# Reading a nanobody's interface with methionine sulfoxide reductase

The surface this nanobody covers is a mix of short helices and loops on a plant peptide methionine sulfoxide reductase. Aromatic side chains gather on one part, and small polar residues and exposed backbone fill much of the rest.

The target sequence: MSWLGWLGFTTRTPAHASSSIAQAPDDDLPATGQQFAQFGAGCFWGVELAFQRVPGVTKTEVGYSQGFLHNPKYSDVCSGTTNHSEVVRVQYDPKECSFNSLLDCFWERHDPTTLNRQGNDVGTQYRSGIYFYTPEQEKAALESKEKHHKKLNRKIVTEILPAKKFYRAEEYHQQYLAKGGRSGSRQSAEKGCNDPIRCYG

The starting nanobody: QVQLVESGGGLVQAGGSLRLSCGASGTTLTPNLMGWYRQASGKQRELVASIPKHLIADYADSVKGRFTISRDNAKNTVYLQMNSLKPEDTAVYYCKANIVEDNKPYEYWGQGTQVTVSS

Computed backbone of the complex, before any changes:
């Protein structure tokens, strides 16, 4: 394997050992009276900021899910070998925020027609996905996908799957754009903010 | 065909500095991850530093504060600035790039460049 690198020959990273823990349902619990939703829509920095701005969203966390590696680090996910998606787990108050409102945010945020890609970000970690916690969320997601397909008149590649073990990403990723991102210039997480999001800072 | 070409290795006295470079040619795709590994004689290859496309670098504890990784995504090039070099930094340094092509992940390695730090 190592000798192929000096010739520039293609080598595939050996598959990580599959973990039954990584594929198990997300067993974390939201705050009392609240619900979880989970989405993948490309790089999770801009996706998190978009959800932070939704009224009734009470907490966001960025992380890794849907893949095979237990306890991944960001570099493991960036290798493209783990099948983990960059995801945002959203905690919301269902009395203030409907799951359909979250779906509206999700569809507006990204291009759902590009398989394993979001703009210039290529890889399975950037795939479009809705990861449901309840049968009601699954039904709403399926109906929303059909409605959005008709609106776009293009094939939508978004996967709709049960939420799996959620691996919280490193602290420097959390609320990255609200903290200033690469430039140090903070982007508002105020509810209802309509400022354009600068996806990488 | 993707090729990684390292440069910048050599002999340096302890406390000195070197700058390694590695360019990925034969592709227009931006690697998701680039990094530097090293292998000292008789030792296993170990991560020195890595830097994803979005520039959040990671470092081995042994080099943190002395080494700085950076990359130029437009040139598909990764750099390692090595300061305050110690004899224990002596190793062959390898460049790695992870590139997704046609929805498949690939890992590419350079041939390595020798870094020797004399006391």
């Amino acid at each position: 394997m190592s000798w192929l690198g000096w010739l520039g020959f293609t080598t595939r990273t050996p598959a990580h050992a599959s973990s039954s823990i990584a594929q198990a349902p997300d067993d974390d619990l939201p705050a009392t009276g609240q619900q979880f939703a989970q989405f993948g829509a490309g790089c999770f920095w801009g996706v998190e900021l978009a959800f932070q701005r939704v009224p009734g969203v009470t907490k966001t966390e960025v992380g890794y899910s849907q893949g095979f590696l237990h306890n991944p680090k960001y570099s493991d996910v960036c290798s493209g070998t783990t099948n983990h998606s960059e995801v945002v787990r959203v905690q919301y108050d269902p009395k203030e925020c409907s799951f359909n409102s979250l779906l509206d945010c999700f569809w507006e945020r990204h291009d759902p027609t590009t398989l394993n890609r979001q703009g210039n970000d290529v890889g399975t970690q950037y795939r479009s996905g809705i990861y449901f916690y309840t049968p009601e969320q699954e039904k709403a997601a399926l109906e929303s996908k059909e409605k959005h397909h008709k609106k776009l008149n293009r094939k939508i590649v978004t996967e709709i799957l049960p939420a799996k073990k959620f691996y919280r990403a490193e602290e420097y990723h959390q609320q990255y754009l609200a903290k200033g991102g690469r430039s140090g210039s903070r982007q508002s997480a105020e509810k209802g903010c309509n400022d354009p999001i600068r996806c990488y800072g | 065909q993707v090729q990684l070409v390292e440069s910048g290795g050599g002999l340096v006295q302890a406390g000195g500095s070197l700058r390694l470079s590695c360019g990925a040619s034969g592709t227009t795709l931006t690697p998701n991850l680039m990094g530097w590994y090293r292998q000292a004689s008789g030792k296993q290859r170990e991560l020195v530093a890595s830097i994803p496309k979005h520039l959040i670098a990671d470092y081995a504890d042994s080099v943190k504060g002395r080494f700085t990784i950076s990359r130029d995504n437009a040139k598909n090039t990764v750099y390692l600035q090595m300061n305050s070099l110690k004899p224990e930094d002596t190793a062959v340094y390898y460049c790695k790039a992870n590139i997704v092509e046609d929805n498949k992940p690939y890992e590419y390695w350079g041939q390595g460049t020798q870094v020797t730090v004399s006391s």

All structures and binding outcomes here are computer predictions, with nothing measured. Numbering is sequential along each chain, without an antibody scheme. Each step alters the current lead, the best design so far, and is compared with it. Replacements are always in the binder, and the residues they touch are the target's.

## CDR2 and the neighbouring loops

Step 1. Ile56 in CDR2 rests against the target's Trp45, Tyr172 and Tyr176, while Asp102 in CDR3 has no steady partner. What happens to binding with Ile56Leu+Asp102Tyr?

Prediction: it gets much weaker. No reliable bound arrangement emerges, and either replacement could be responsible.

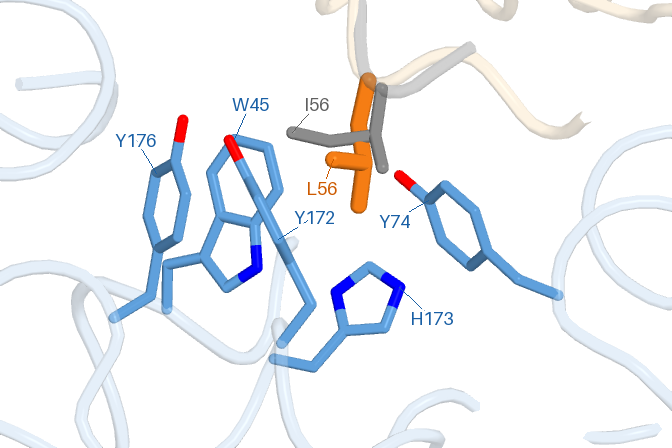
Ile56Leu near Trp45, Tyr172 and Tyr176, with the old side chain gray, the new one orange and target residues blue. In every panel, a dashed line is a polar contact in that particular model; the text counts only contacts that most of the models share.

Step 2. Leu33 in CDR1 lies against Ser75 and Cys78, and Leu55 in CDR2 against Arg182. Does Leu33Ser+Leu55Thr send binding up, down or leave it flat?

Prediction: sharply down, with no dependable docking. Both replacements shed nonpolar surface, which may cost packing.

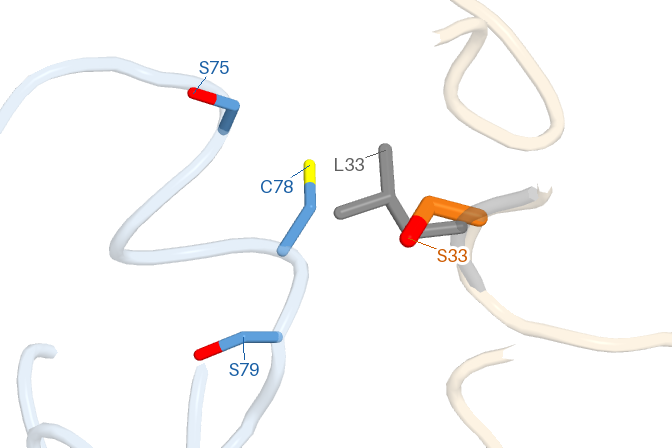
Leu33Ser, overlaid on the earlier pose, beside Ser75, Cys78 and Ser79.

Step 3. The binder's His54 packs against Trp45 and Tyr200 and hydrogen-bonds to Asp121, while its backbone bonds to Arg182. How does His54Trp alter the interaction?

Prediction: it is greatly diminished, and the binder's placement becomes uncertain. Tryptophan is aromatic too, but probably cannot match histidine's compact shape and bonding geometry.

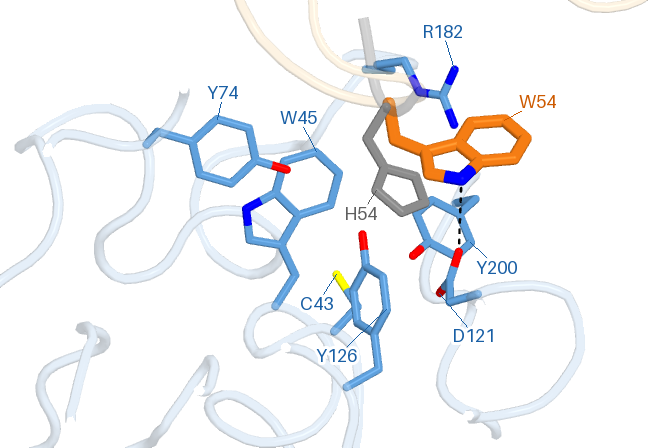
His54Trp among Trp45, Asp121, Arg182 and Tyr200.

Step 4. Lys53 in CDR2 forms a salt bridge with Asp121 and a hydrogen bond to the Asn120 backbone. What happens if we go with Lys53His?

Prediction: binding weakens. Histidine hydrogen-bonds to Asp121 and meets Tyr126, and the binder's Glu107 gains a backbone bond to Thr13. These apparently fail to repay the lost salt bridge and Asn120 bond, which suit lysine's reach and charge.

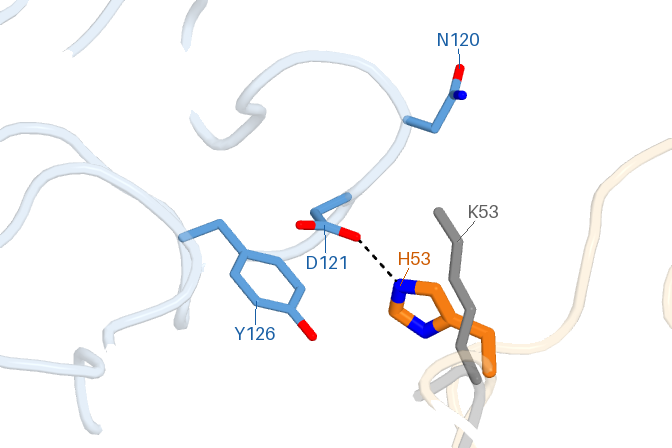
Lys53His beside Asn120, Asp121 and Tyr126.

## CDR3 and the core of the interface

Step 5. Val100 in CDR3 sits on Val122 and Gly123, and Tyr106 only grazes Arg12. Is binding up, down or flat with Val100Leu+Tyr106Val?

Prediction: up, making this the current lead. Leu100 keeps the same partners, and Val106 has no steady contact. The binder shifts: its Asn103 now meets Leu115 and hydrogen-bonds to Asn116, its Asp58 bonds to Ser75, and its Ile56 leaves Tyr176. Better seating may explain the gain, though neither replacement can claim it alone.

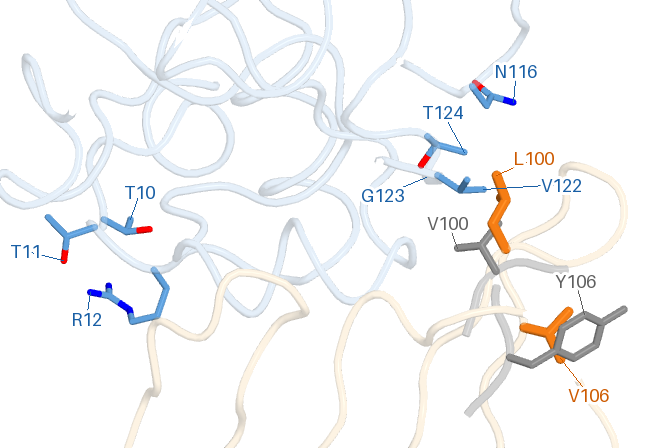
Val100Leu+Tyr106Val with Arg12, Asn116, Val122 and Gly123.

Step 6. His54 still touches Trp45, Tyr200 and Asp121, and Leu100 covers Val122 and Gly123. How does His54Glu+Leu100Arg change the interaction?

Prediction: it is severely diminished, leaving no credible pose. Glutamate may repel Asp121, and arginine brings charge to a nonpolar contact.

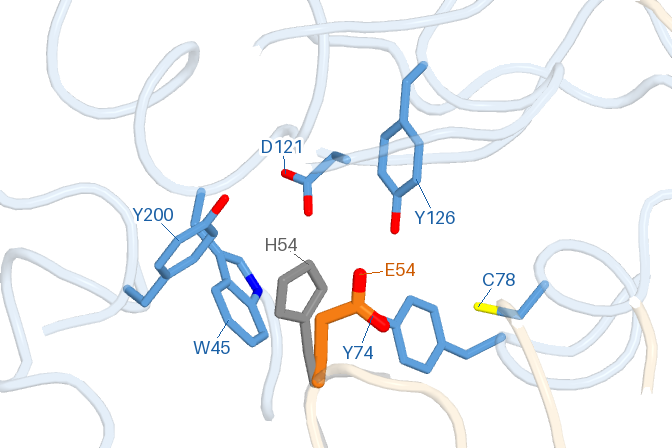
His54Glu, overlaid on the earlier pose, near Trp45, Asp121 and Tyr200.

Step 7. Leu33 now spans Ser75, Cys78 and Ser79, while Asn103 contacts Leu115 and Asn116. What does Leu33Tyr+Asn103His do to binding?

Prediction: it gets far weaker, and the complex is poorly defined. Tyrosine may crowd the target helix, or histidine may disrupt the Asn116 bond.

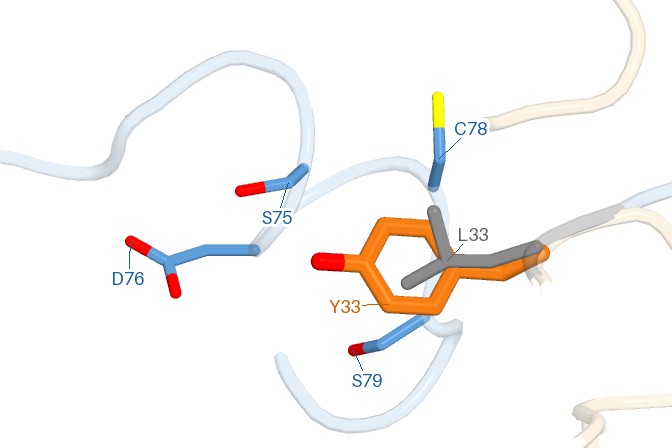
Leu33Tyr, overlaid on the earlier pose, against Ser75, Cys78 and Ser79.

## Along the aromatic patch

Step 8. In the current lead, Ile56 nestles against Trp45, Tyr74 and Tyr172. Up, down or flat for Ile56Leu alone?

Prediction: steeply down. Leucine retains Tyr74 and Tyr172 but trades Trp45 for His173. The two side chains are isomers, so the position of the branch seems to matter in this version of the loop.

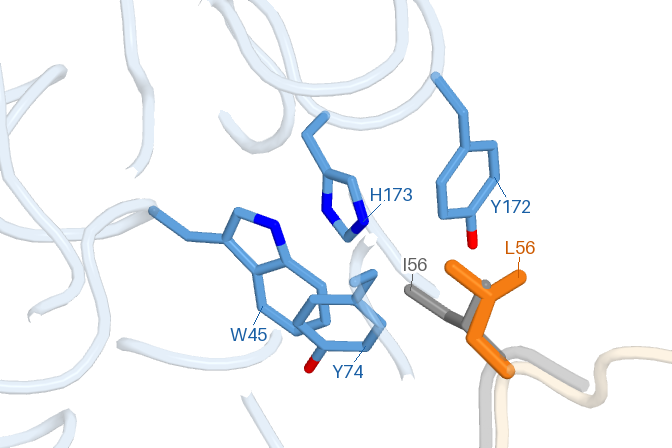
Ile56Leu among Trp45, Tyr74, Tyr172 and His173.

Step 9. Leu55 now just brushes Arg182, and Pro105 in CDR3 rests on Gly80. How is the interaction altered by Leu55Lys+Pro105Ile?

Prediction: it is much diminished, without a settled binding position. Lysine could repel Arg182, and losing proline could loosen CDR3.

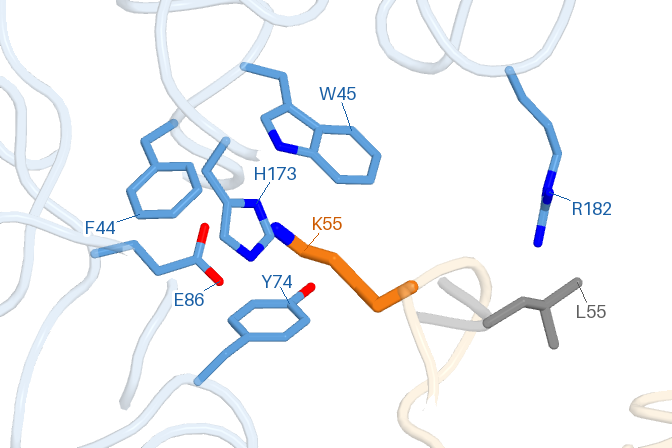
Leu55Lys, overlaid on the earlier pose, near Trp45, Tyr74 and Arg182.

## The Val122 loop and the Ser75–Ser79 stretch

Step 10. Asn32 in CDR1 hydrogen-bonds to the backbone of Val122, which Leu100 also touches along with Gly123. What happens with Asn32Ile+Leu100Glu?

Prediction: binding gets much weaker, and no pose is trustworthy. Isoleucine's side chain cannot make that bond, and glutamate is probably costly to bury.

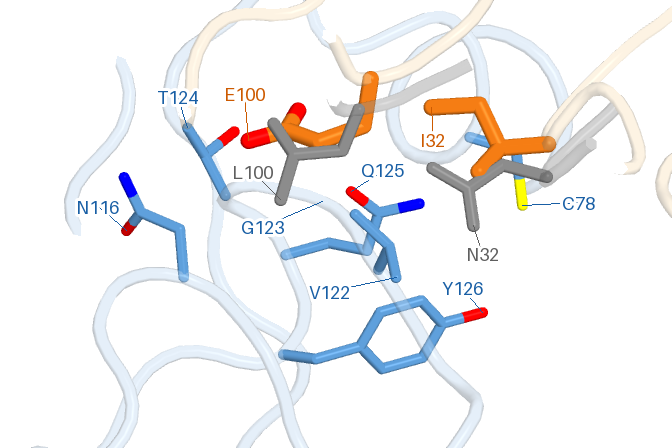
Asn32Ile+Leu100Glu around Asn116, Val122 and Gly123.

Step 11. Pro52 in CDR2 fits against Tyr74 and Cys78, and Leu100 against Val122 and Gly123. Does Pro52Met+Leu100Tyr take binding up, down or nowhere?

Prediction: far down, with the docking unresolved. Both newcomers are larger and may not fit, and proline may also help shape CDR2.

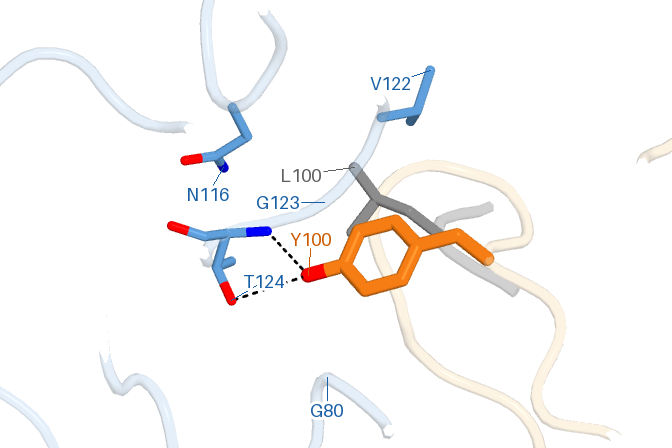
Leu100Tyr near Asn116, Val122 and Gly123.

Step 12. Leu33 covers Ser75, Cys78 and Ser79. How does Leu33Val affect the interaction?

Prediction: it is strongly diminished, and no convincing complex forms. Valine is also hydrophobic, so this isolated replacement suggests that leucine's length and shape matter.

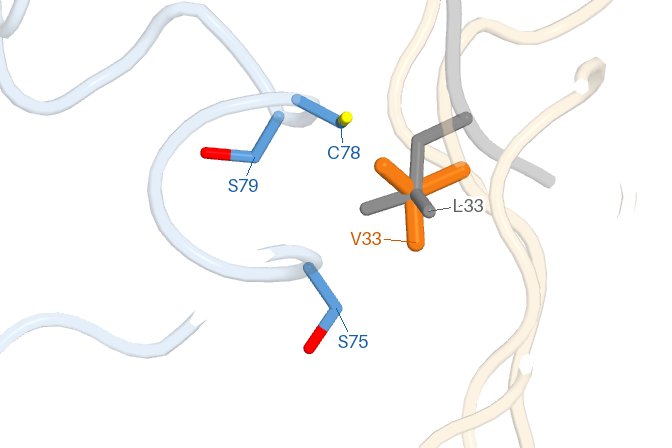
Leu33Val facing Ser75, Cys78 and Ser79.

Step 13. Leu33 has those same partners, and Lys53 holds Asn120 and Asp121. What becomes of binding with Leu33Ser+Lys53Arg?

Prediction: it gets far weaker, with the binder's position in doubt. Arginine preserves the charge, but the loss of leucine might suffice, so this says little about arginine itself.

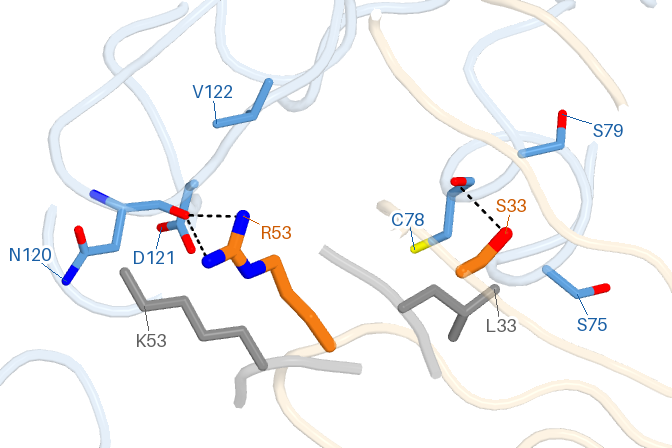
Leu33Ser+Lys53Arg with Ser75, Cys78, Asn120 and Asp121.

Step 14. Asn98 in CDR3 touches Ser79 and hydrogen-bonds to its backbone, while Leu100 lies over Val122 and Gly123. Up, down or flat with Asn98Asp+Leu100Ala?

Prediction: down by a lot. Asp98 scarcely reaches Ser79, and Ala100 keeps only Val122. Aspartate lacks asparagine's hydrogen-bond donor and alanine offers less surface, which likely outweighs new contacts from Ile56 to His173 and Pro105 to Thr81.

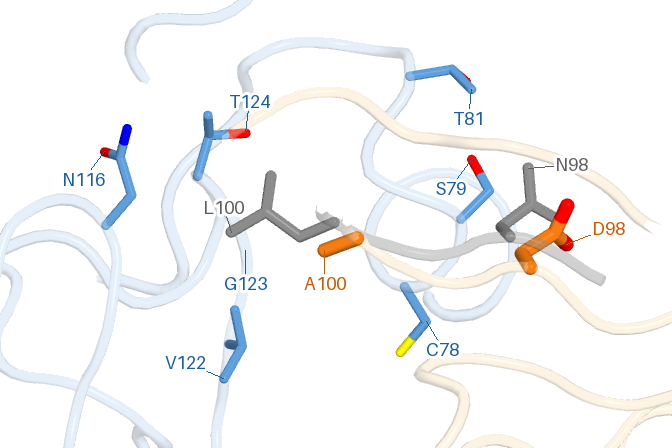
Asn98Asp+Leu100Ala near Ser79, Val122 and Gly123.

## CDR2 around Tyr74 and Ser75

Step 15. Leu55 makes only glancing contact with Arg182. How does Leu55Gly alter the interaction?

Prediction: it is enhanced, and this becomes the current lead. Gly55 skims Trp45, Tyr74 and Tyr172, and the binder's His54 gains a backbone hydrogen bond to Tyr74 and a bond to Arg182. Ile56 lets go of Trp45 and Tyr74, and the bond from Asp58 to Ser75 disappears. Glycine's small size and backbone freedom plausibly let the loop settle around His54.

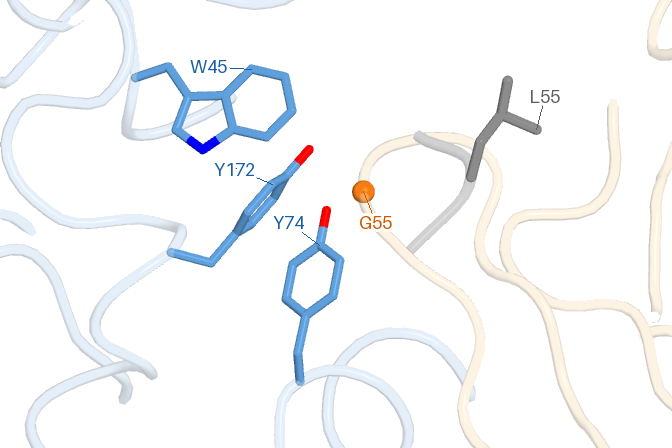
Leu55Gly near Trp45, Tyr74 and Tyr172, with the old binder overlaid on the new pose.

Step 16. Ser50 in CDR2 lightly touches Ser75. What happens if we go with Ser50Thr?

Prediction: binding is roughly unchanged, so the current lead stays. Threonine's contact is just as faint, and its extra methyl group seems to add little.

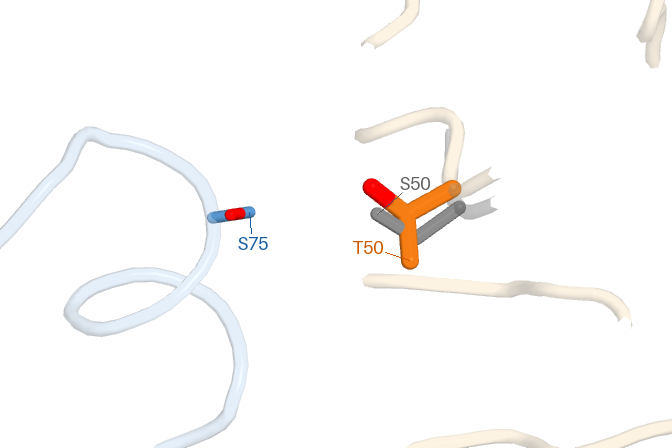
Ser50Thr beside Ser75.

Step 17. Ser50 grazes Ser75, while His54 packs against Trp45 and Tyr200, hydrogen-bonds to Asp121 and Arg182, and reaches Tyr74 through its backbone. Is Ser50Leu+His54Met up, down or flat?

Prediction: far down. Leu50 packs against Ser75, and Asp58 regains its bond there. Met54 keeps the aromatic contacts and the backbone bond but loses the bonds to Asp121 and Arg182. Packing alone seems insufficient at position 54, though Leu50 may share the blame.

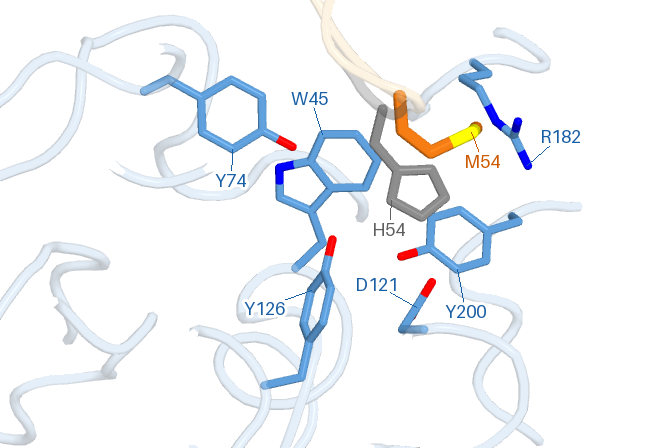
His54Met among Trp45, Asp121, Arg182 and Tyr200.

Step 18. Ser50 again sits at the edge of Ser75, and Ile56 now leans only on Tyr172. How does Ser50Asn+Ile56Leu change the interaction?

Prediction: it is enhanced, giving a new current lead. Asn50 still only brushes Ser75, but Leu56 spreads across Tyr74, Glu170 and Tyr172. The His54 backbone bond switches from Tyr74 to Tyr172, and Leu100 gains Asn116. Ile56Leu fared badly beside Leu55, so Gly55 may have made room for it, although a contribution from Asn50 cannot be excluded.

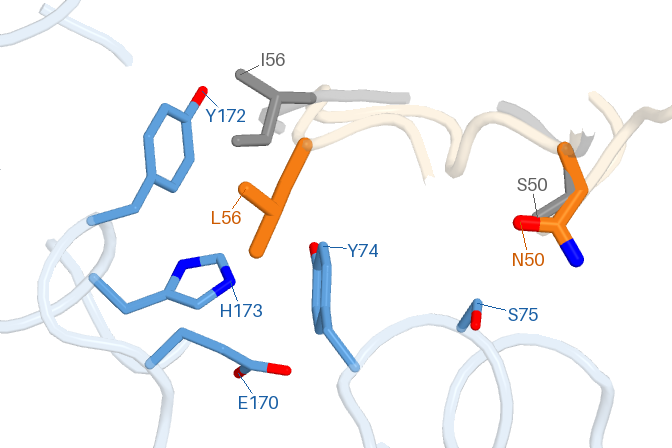
Ser50Asn+Ile56Leu with Tyr74, Ser75, Glu170 and Tyr172.

## What this surface asks of a binder

The best design overall carries Ser50Asn+Leu55Gly+Ile56Leu+Val100Leu+Tyr106Val. It is predicted to bind far better than the starting nanobody, with a confidently modelled interface.

Its sequence: QVQLVESGGGLVQAGGSLRLSCGASGTTLTPNLMGWYRQASGKQRELVANIPKHGLADYADSVKGRFTISRDNAKNTVYLQMNSLKPEDTAVYYCKANILEDNKPVEYWGQGTQVTVSS

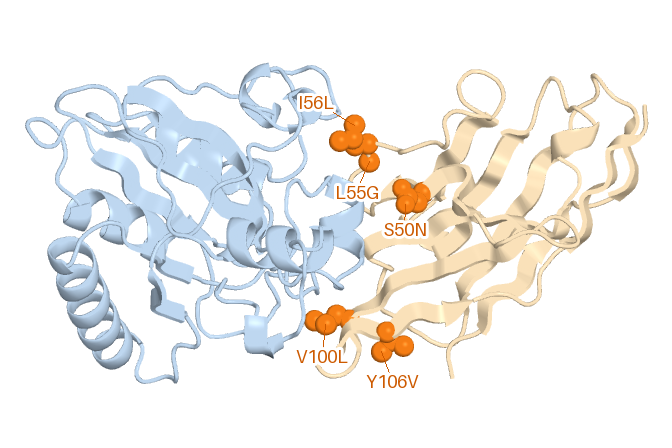
The final complex, with the target pale blue, the binder pale orange and side chains that differ from the start as orange spheres.

The predictions favor a CDR2 that combines aromatic packing with precise polar contacts. The binder's His54 lies against the target's Trp45 and Tyr200 while bonding to Asp121 and Arg182, and Lys53 supplies a long, positive partner for Asp121. Glycine is favored at position 55, and leucine at 56 only in the company of Gly55 and Asn50. Pro52 against Tyr74 and the salt bridge from Asp58 to Lys73 persist, though neither is tested alone.

Elsewhere, the modelled interface favors medium-sized nonpolar side chains: Leu33 on the target's Ser75, Cys78 and Ser79, and Leu100 on Val122 and Gly123. Around them, the binder's Asn32, Asn98 and Asn103 provide neutral hydrogen bonds to Val122, Ser79 and Asn116, respectively.

The predictions argue most directly against tryptophan at 54, histidine at 53 and shortening Leu33. Variants with a charged, aromatic or tiny residue at 100 also fare poorly, though always alongside another replacement. Even a swap between isomers can matter here, so judge each side chain together with its neighbours.